Researcher: The target is the Transport-associated OB type 1 domain-containing protein from Helicobacter.

Target sequence: MNQLIGEIVAIKEAEGIAFIKVQGEGFVLGVMTLRGGLGVGERVRASFKESDVMVAHKQSEKISARNKFLSPIFSITHNEVLARVKFEFCGGEISSLISYEACKELGIEVGEEFFWFVKSNEIILERLG

Starting minibinder: GSLPEQLAEVAKGISSTELLKIHIFVRKRLHDNRDKPVEEVRRMAAAEAKRKTAGKPEELRRLILRAADLKFQIEAEADAAEQ

Predicted complex (target, then binder):
């Protein structure tokens, strides 16, 4: 489970769905959530699964995902089926769990920069404190 | 059929926006209650879905509640496999 900490800086709502911007140290996340008690200025933890993190080559600039970041890879571990790819991100790490075939096809290598991205509806917010 | 096949059939009667709400709802319930037995969480989620849909036409409500429960089962199985 990937976790990032930030503060809510904007909320837009329609039809019971809220789009929330979360400002962290060096990043902004867009999160779709249901209408709830969260407000601007609240500190939150943003959580998302490793299997919901996709990876793309740095030349793949036509990705429509709201949460897209270019980061260096520092670790790749795999078995015959799965690969876990770890990115350095804003003083911490982000993990992606993809197929080993996708890892090979993308040419994923330690020390290289790749895009990682996650859809706004896959991120879960929890109020801190 | 399989859980995904059952969900695909029920989803034919549900708007894309409502399916998005179901997805967000289910993922949130599982995450927030990850320290509880899954069957307890399933019952809690079903009860909340009933409350949230009380104002909807009965046929649509029935489809939404079924889709939410199917989605819950699919997501819960995926969470267990990822551990």
């Amino acid at each position: 489970m990937n976790q990032l900490i930030g503060e809510i800086v904007a909320i837009k709502e329609a039809e019971g769905i809220a789009f929330i911007k979360v400002q962290g140290e060096g990043f902004v996340l867009g999160v779709m959530t249901l209408r709830g008690g969260l407000g601007v200025g609240e500190r939150v933890r943003a959580s998302f699964k490793e299997s919901d993190v996709m990876v793309a080559h740095k030349q793949s600039e036509k990705i429509s995902a709201r949460n897209k970041f270019l980061s260096p890879i520092f670790s790749i571990t795999h078995n015959e089926v799965l690969a876990r790819v770890k990115f350095e991100f804003c003083g911490g790490e982000i993990s992606s769990l993809i197929s080993y075939e996708a890892c090979k096809e993308l040419g994923i290598e330690v020390g290289e920069e790749f895009f990682w991205f996650v859809k706004s509806n896959e991120i879960i917010l929890e109020r801190l404190g | 059929g399989s859980l995904p096949e059952q969900l695909a059939e029920v989803a034919k009667g549900i708007s894309s926006t409502e399916l998005l709400k179901i997805h967000i709802f289910v993922r949130k319930r599982l995450h927030d209650n990850r320290d509880k037995p899954v069957e307890e969480v399933r019952r809690m989620a079903a009860a909340e879905a009933k409350r949230k849909t009380a104002g909807k036409p009965e046929e649509l409500r029935r489809l939404i509640l079924r889709a939410a429960d199917l989605k819950f089962q699919i997501e819960a199985e995926a969470d267990a496999a990822e551990q």

Modeller: All structures and binding outcomes here are computed predictions, not laboratory measurements.

Researcher: The first design is p.His23Ser + p.Arg34Asp + p.Glu82Gln. Binder His23 contacts target Asn121 and Glu122, Arg34 forms a salt bridge with target Glu126, and Glu82 hydrogen-bonds to target Ser51. Do these substitutions improve affinity?

Modeller: No, predicted affinity is far poorer. No reliable pose emerges, and the three effects cannot be separated.

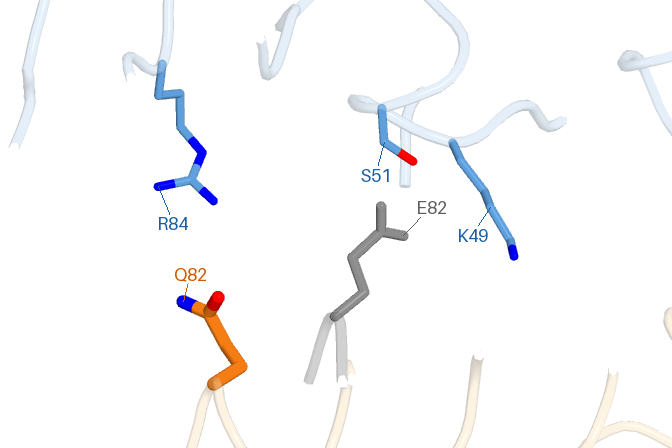
Binder p.Glu82Gln overlaid on the earlier pose near target Lys49, Ser51 and Arg84, with the old side chain gray, the new orange and target residues blue. The close-ups each come from a single predicted structure, whose polar contacts are dashed; a bond that most other predictions lack is treated as absent in the text.

Researcher: Binder Thr17 grazes target Glu15 and Ile17. Does p.Thr17Val tighten or loosen the complex?

Modeller: Neither; modelled binding is about the same, so threonine stays. Valine brushes the same residues, probably too lightly to matter.

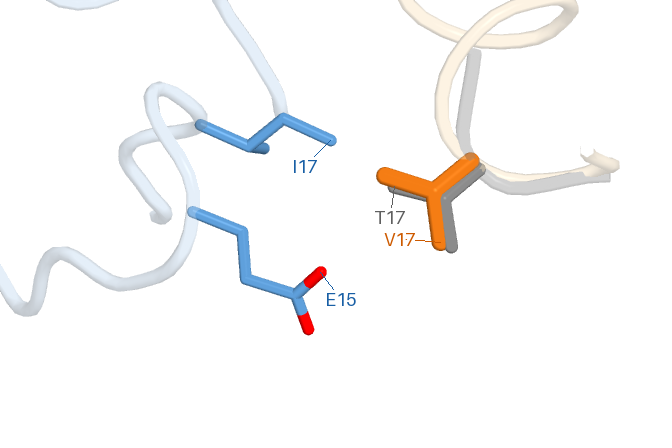
Binder p.Thr17Val beside target Glu15 and Ile17.

Researcher: Binder Arg27 makes salt bridges with target Asp52 and Glu122, Asp79 pairs with target Lys49, and Glu82 bonds to target Ser51. How does p.Arg27His + p.Asp79Gln + p.Glu82Thr affect binding?

Modeller: Unfavourably: predicted binding suffers greatly, and the binder's placement is uncertain. Losing several charge pairs together may be responsible.

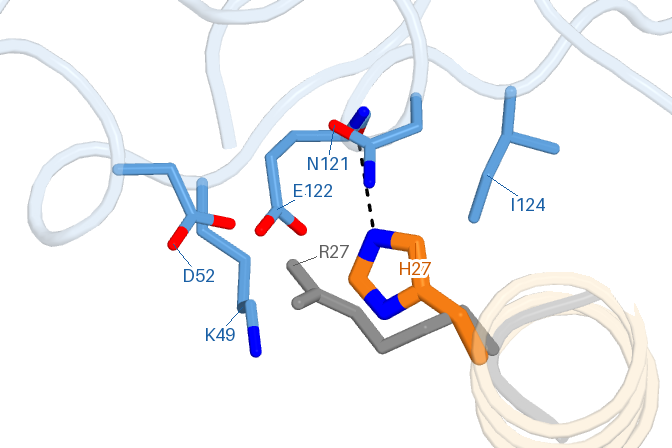
Binder p.Arg27His with target Lys49, Asp52 and Glu122.

Researcher: Binder Ile24 rests against target Met32, Thr33, Leu34 and Asn121. Is p.Ile24Ala likely to hurt the interaction?

Modeller: Yes, it is predicted to hurt. Alanine only skims target Thr33 and Leu34, and binder Leu20 loses its packing too. Isoleucine's bulk probably seats this stretch of the second helix.

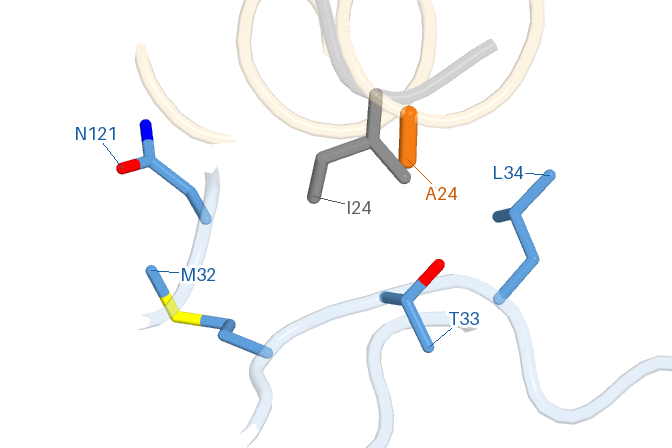
Binder p.Ile24Ala facing target Met32, Thr33, Leu34 and Asn121.

Researcher: Does p.Arg27Gln alone, replacing the binder's partner for target Asp52 and Glu122, give better affinity?

Modeller: No, computed affinity is much poorer, with no dependable pose. Glutamine can hydrogen-bond but is neutral, suggesting that this acidic pair needs a positive charge.

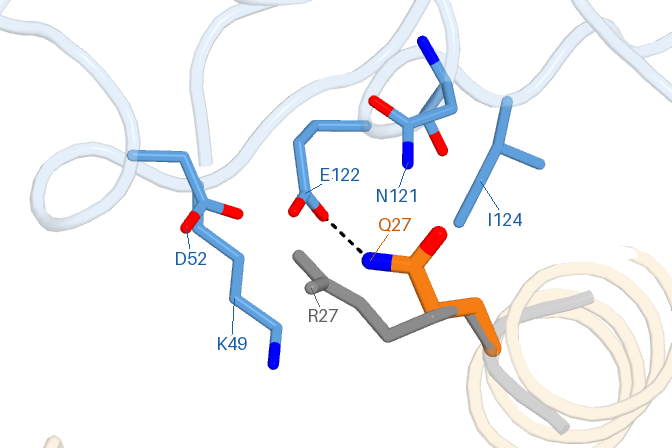
Binder p.Arg27Gln near target Lys49, Asp52 and Glu122.

Researcher: Binder Lys28 hydrogen-bonds to the backbone of target Leu125. Does p.Lys28Phe tighten or loosen the complex?

Modeller: It loosens the modelled complex. Phenylalanine cannot donate that bond, and its glancing contact with target Ile124 apparently fails to compensate.

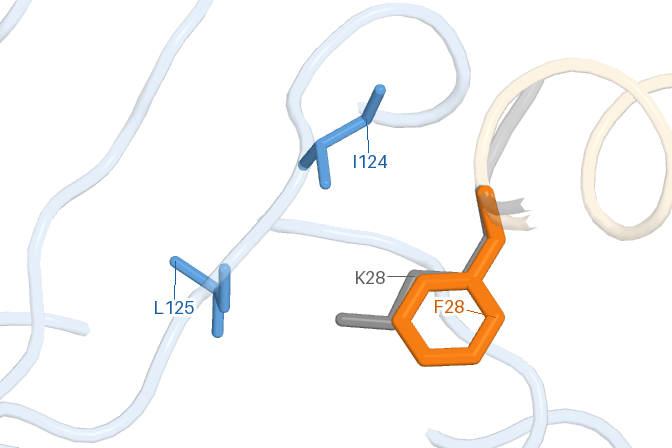
Binder p.Lys28Phe beside target Ile124 and Leu125.

Researcher: Binder His31 lies against target Ile124 and Glu126, hydrogen-bonding to the latter. Characterise the effect of p.His31Phe.

Modeller: Favourable: predicted binding improves, and this design replaces the starting one as the incumbent. Phenylalanine gives up the hydrogen bond but keeps both neighbours and adds target Met1 and Ser47. Broader packing by the larger, nonpolar ring probably outweighs the loss.

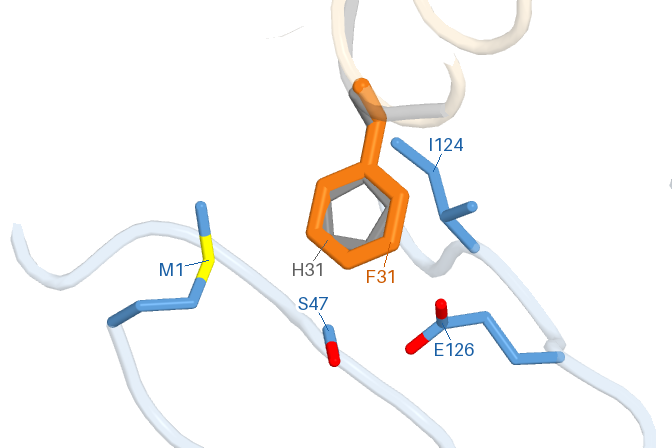
Binder p.His31Phe among target Met1, Ser47, Ile124 and Glu126.

Researcher: Binder His23 leans on target Asn121 and hydrogen-bonds to target Glu122. Is p.His23Leu likely to hurt?

Modeller: Yes, weaker binding is expected. Leucine loses the bond and scarcely reaches target Asn121. This polar patch seems to need a hydrogen-bonding partner.

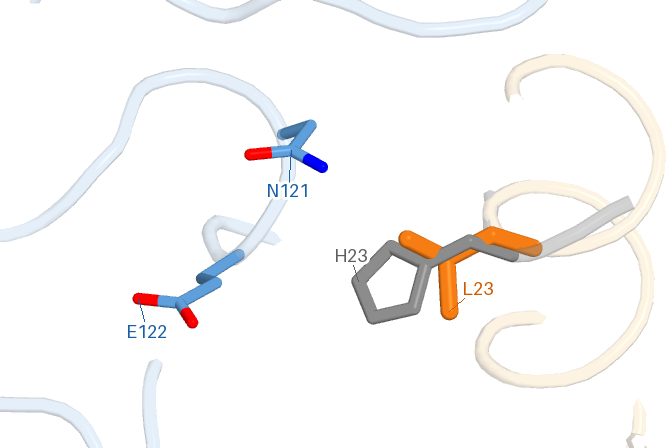
Binder p.His23Leu with target Asn121 and Glu122.

Researcher: Binder Arg27 still bridges target Asp52 and Glu122, close to the like-charged target Lys49. Does p.Arg27Lys give better affinity than the incumbent has?

Modeller: No, predicted affinity is about equal, and the incumbent stands. Lysine keeps both salt bridges and nestles against target Glu122, so charge appears to matter more than arginine's shape.

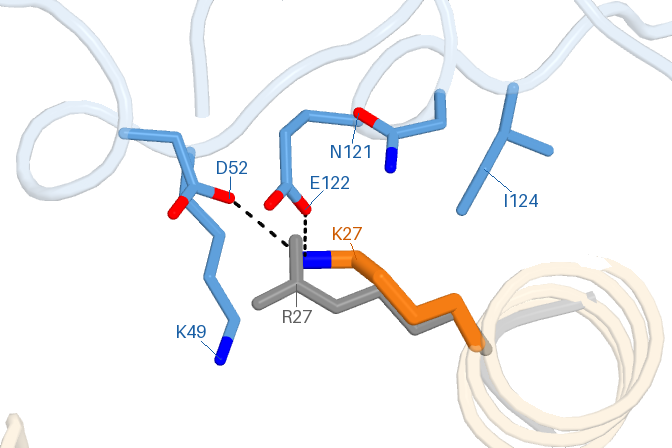
Binder p.Arg27Lys facing target Lys49, Asp52 and Glu122.

Researcher: Binder Leu20 sits against target Ile17 and Asn121, Phe31 covers the patch around target Ile124, and Glu82 bonds to target Ser51. Does p.Leu20Asp + p.Phe31Asp + p.Glu82Lys tighten or loosen the complex?

Modeller: It greatly loosens the modelled complex, leaving no trustworthy pose. Burying carboxylates at two packing sites is plausibly costly, though the charge reversal may contribute.

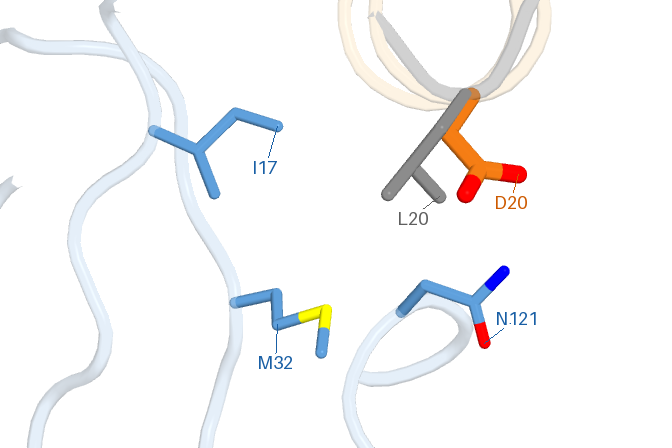
Binder p.Leu20Asp overlaid on the earlier pose near target Ile17, Met32 and Asn121.

Researcher: Binder Phe31 contacts target Met1, Ser47, Ile124 and Glu126. What is the effect of p.Phe31Gln alone?

Modeller: Very unfavourable: predicted binding falls sharply, and contacts cannot be assigned reliably. A flexible, polar amide probably cannot replace the ring's broad surface.

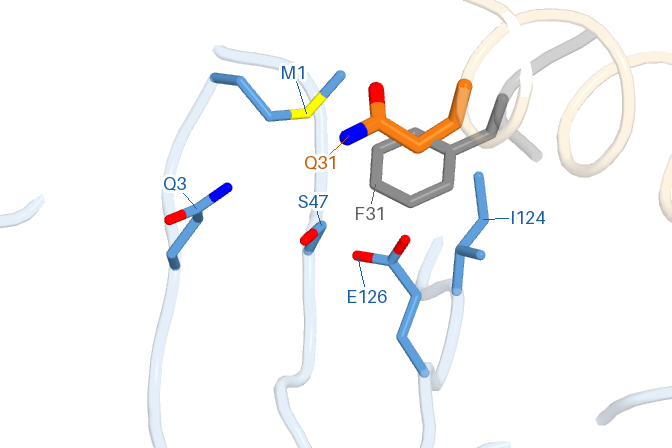
Binder p.Phe31Gln among target Met1, Ser47, Ile124 and Glu126.

Researcher: Binder His23 bonds to target Glu122, Phe25 rests on target Leu34, and Phe31 covers target Ile124 and its neighbours. Is p.His23Lys + p.Phe25Asp + p.Phe31Glu likely to hurt?

Modeller: Yes, severely, according to the prediction, which settles on no clear pose. Trading three rings for charged groups probably disrupts packing, but no single substitution can be blamed.

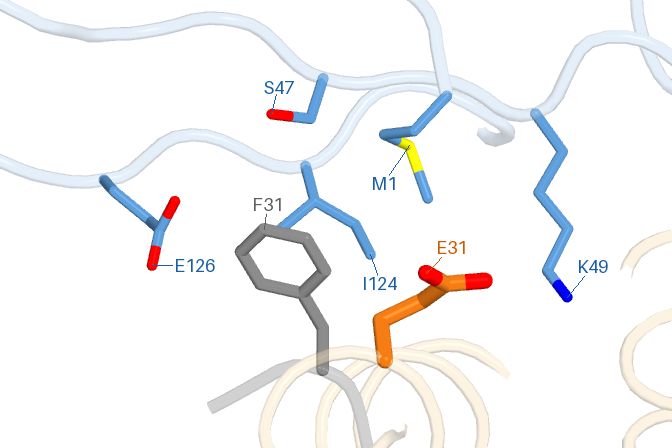
Binder p.Phe31Glu near target Met1, Ser47, Ile124 and Glu126.

Researcher: Binder Leu19 has no persistent target contact, Arg27 bridges target Asp52 and Glu122, and Lys28 bonds to target Leu125's backbone. Does p.Leu19Gln + p.Arg27Lys + p.Lys28Gln give better affinity?

Modeller: Yes, predicted affinity is better, and all three join Phe31 in the incumbent. Binder Gln19 makes no lasting contact, Lys27 keeps both bridges, and Gln28 hydrogen-bonds to target Thr33 and the backbone of target Leu34 and Arg35. Binder Leu20 gains packing against target Met32, while binder Asp32 and Glu82 gain salt bridges to target Arg35 and Lys49, respectively. Glutamine's amide both donates and accepts hydrogen bonds, making Gln28 a plausible contributor, but no design isolates it.

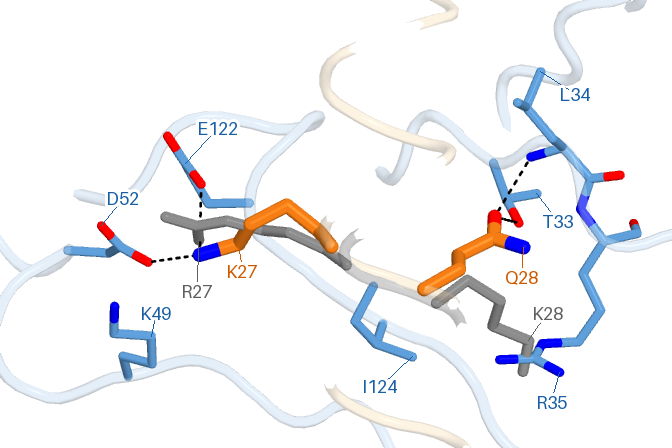
Binder p.Arg27Lys + p.Lys28Gln with target Thr33, Leu34, Arg35, Asp52 and Glu122.

Researcher: Binder Phe25 now only brushes target Leu34. Does p.Phe25Val tighten or loosen the complex?

Modeller: It loosens the modelled complex. Valine actually makes firmer contact with target Leu34, but binder Gln28 loses its hydrogen bonds. The ring may support that network indirectly.

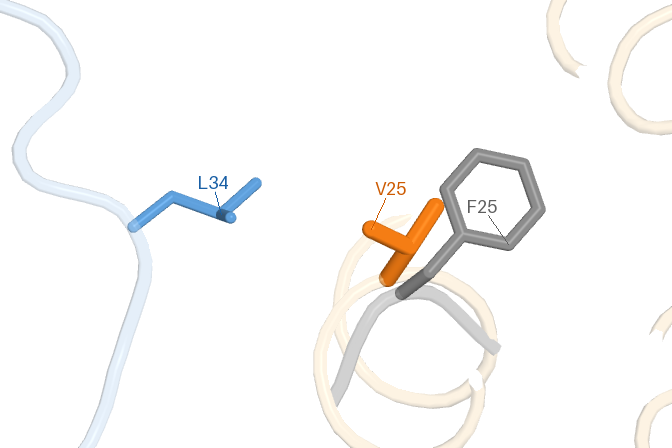
Binder p.Phe25Val beside target Leu34.

Researcher: Binder Phe31 reaches across target Met1, Ser47, Ile124 and Glu126, Asp32 pairs with target Arg35, and Glu82 holds target Lys49 and Ser51. Characterise p.Phe31Leu + p.Asp32His + p.Glu82Asp.

Modeller: Unfavourable: computed binding suffers greatly. Leucine misses target Met1, histidine trades the salt bridge for contacts with target Leu125's backbone and Glu126, and the shorter aspartate hardly reaches its partners. Each loss may contribute.

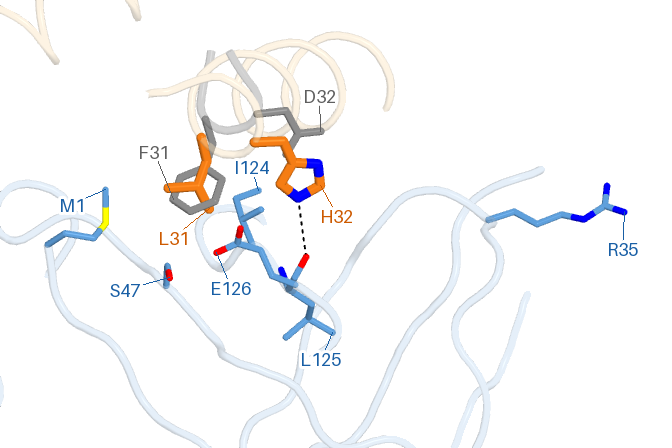
Binder p.Phe31Leu + p.Asp32His near target Met1, Arg35, Leu125 and Glu126.

Researcher: Is p.Glu82Lys alone likely to hurt, given binder Glu82's bonds to target Lys49 and Ser51?

Modeller: Yes, predicted binding weakens. The new lysine holds no stable target contact, probably because target Lys49 repels it.

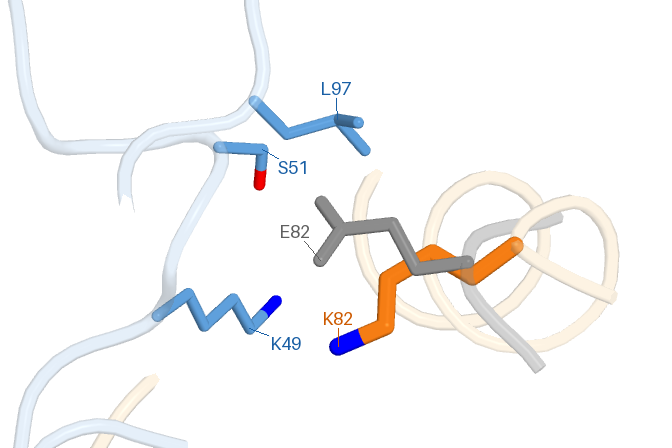
Binder p.Glu82Lys with target Lys49, Ser51 and Leu97.

Researcher: Binder Ile24 lies against target Met32 through Leu34 and Asn121, Phe31 covers the patch around target Ile124, and Glu82 pairs with target Lys49. Does p.Ile24Val + p.Phe31His + p.Glu82Arg improve affinity?

Modeller: No, predicted affinity is far poorer. Valine retains only target Thr33, histidine bonds to target Glu126 but misses target Met1 and Ser47, and arginine sits near target Lys49. Reduced packing and charge repulsion probably combine.

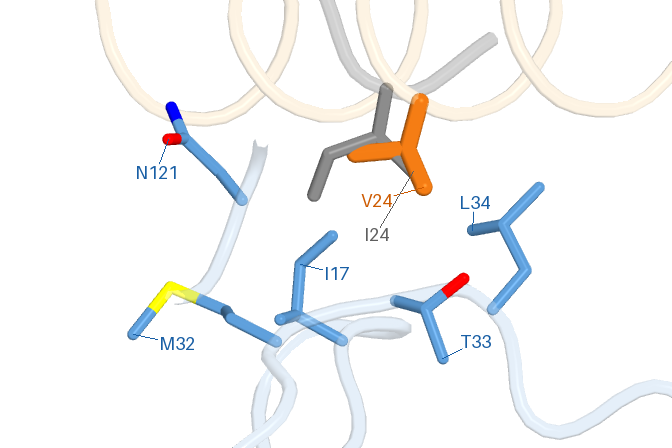
Binder p.Ile24Val facing target Met32, Thr33, Leu34 and Asn121.

Researcher: Binder Leu20 touches target Ile17, Met32 and Asn121, while binder Phe31 and Glu82 keep the contacts just described. Does p.Leu20Gln + p.Phe31Leu + p.Glu82Arg tighten or loosen the complex?

Modeller: It greatly loosens the modelled complex. Glutamine exchanges packing for a hydrogen bond to target Asn121, leucine keeps only target Met1 and Ile124, and arginine brings positive charge beside target Lys49. Binder Gln28 also loses its bonds, so the cause may be shared.

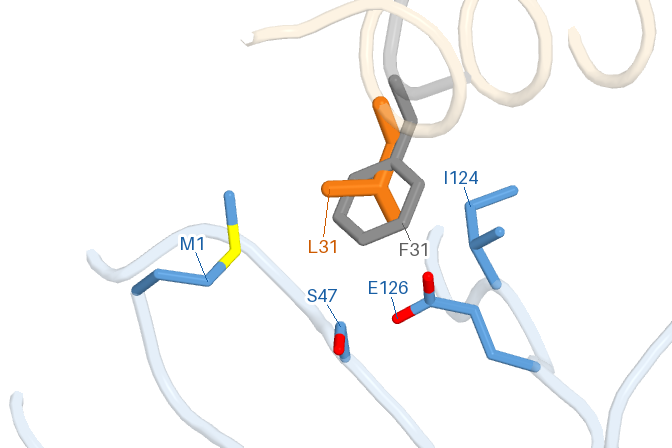
Binder p.Phe31Leu among target Met1, Ser47, Ile124 and Glu126.

Researcher: Which design is best overall?

Modeller: The one carrying p.Leu19Gln + p.Arg27Lys + p.Lys28Gln + p.His31Phe. Its predicted binding is far better than the starting design's, and its interface is modelled with confidence.

Final sequence: GSLPEQLAEVAKGISSTEQLKIHIFVKQRLFDNRDKPVEEVRRMAAAEAKRKTAGKPEELRRLILRAADLKFQIEAEADAAEQ

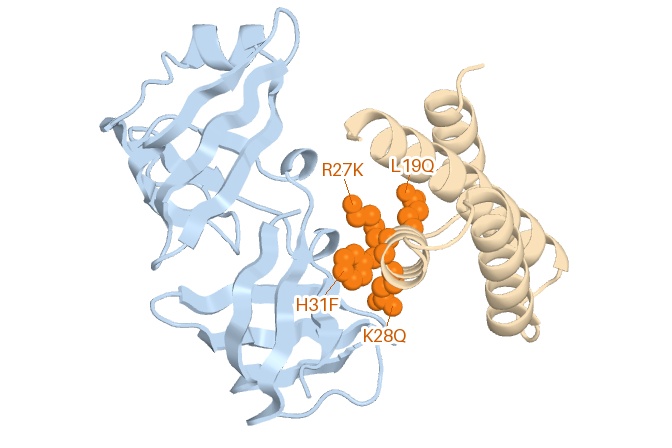
The final complex, with the target pale blue, the binder pale orange and side chains that differ from the start as orange spheres.

Researcher: What does this target want from a binder?

Modeller: The predictions favour large nonpolar side chains along the binder's second helix: Leu20 against target Ile17 and Met32, Ile24 against target Met32 through Leu34, and Phe31 across target Met1, Ser47, Ile124 and Glu126.

Around these, they favour matched polar partners. Binder position 23 suits histidine, bonding to target Glu122, and position 27 needs lysine or arginine for target Asp52 and Glu122. In the best design, binder Gln28 bonds to target Thr33 and the adjoining loop, perhaps supported by binder Phe25, while binder Asp32 pairs with target Arg35. On the binder's fourth helix, acidic Asp79 and Glu82 meet target Lys49.

On the binder, the predictions argue against shrinking Ile24 or Phe25, removing the charge at 27, making 23 or 28 nonpolar, replacing the ring at 31 with a polar chain, or putting positive charge at 82.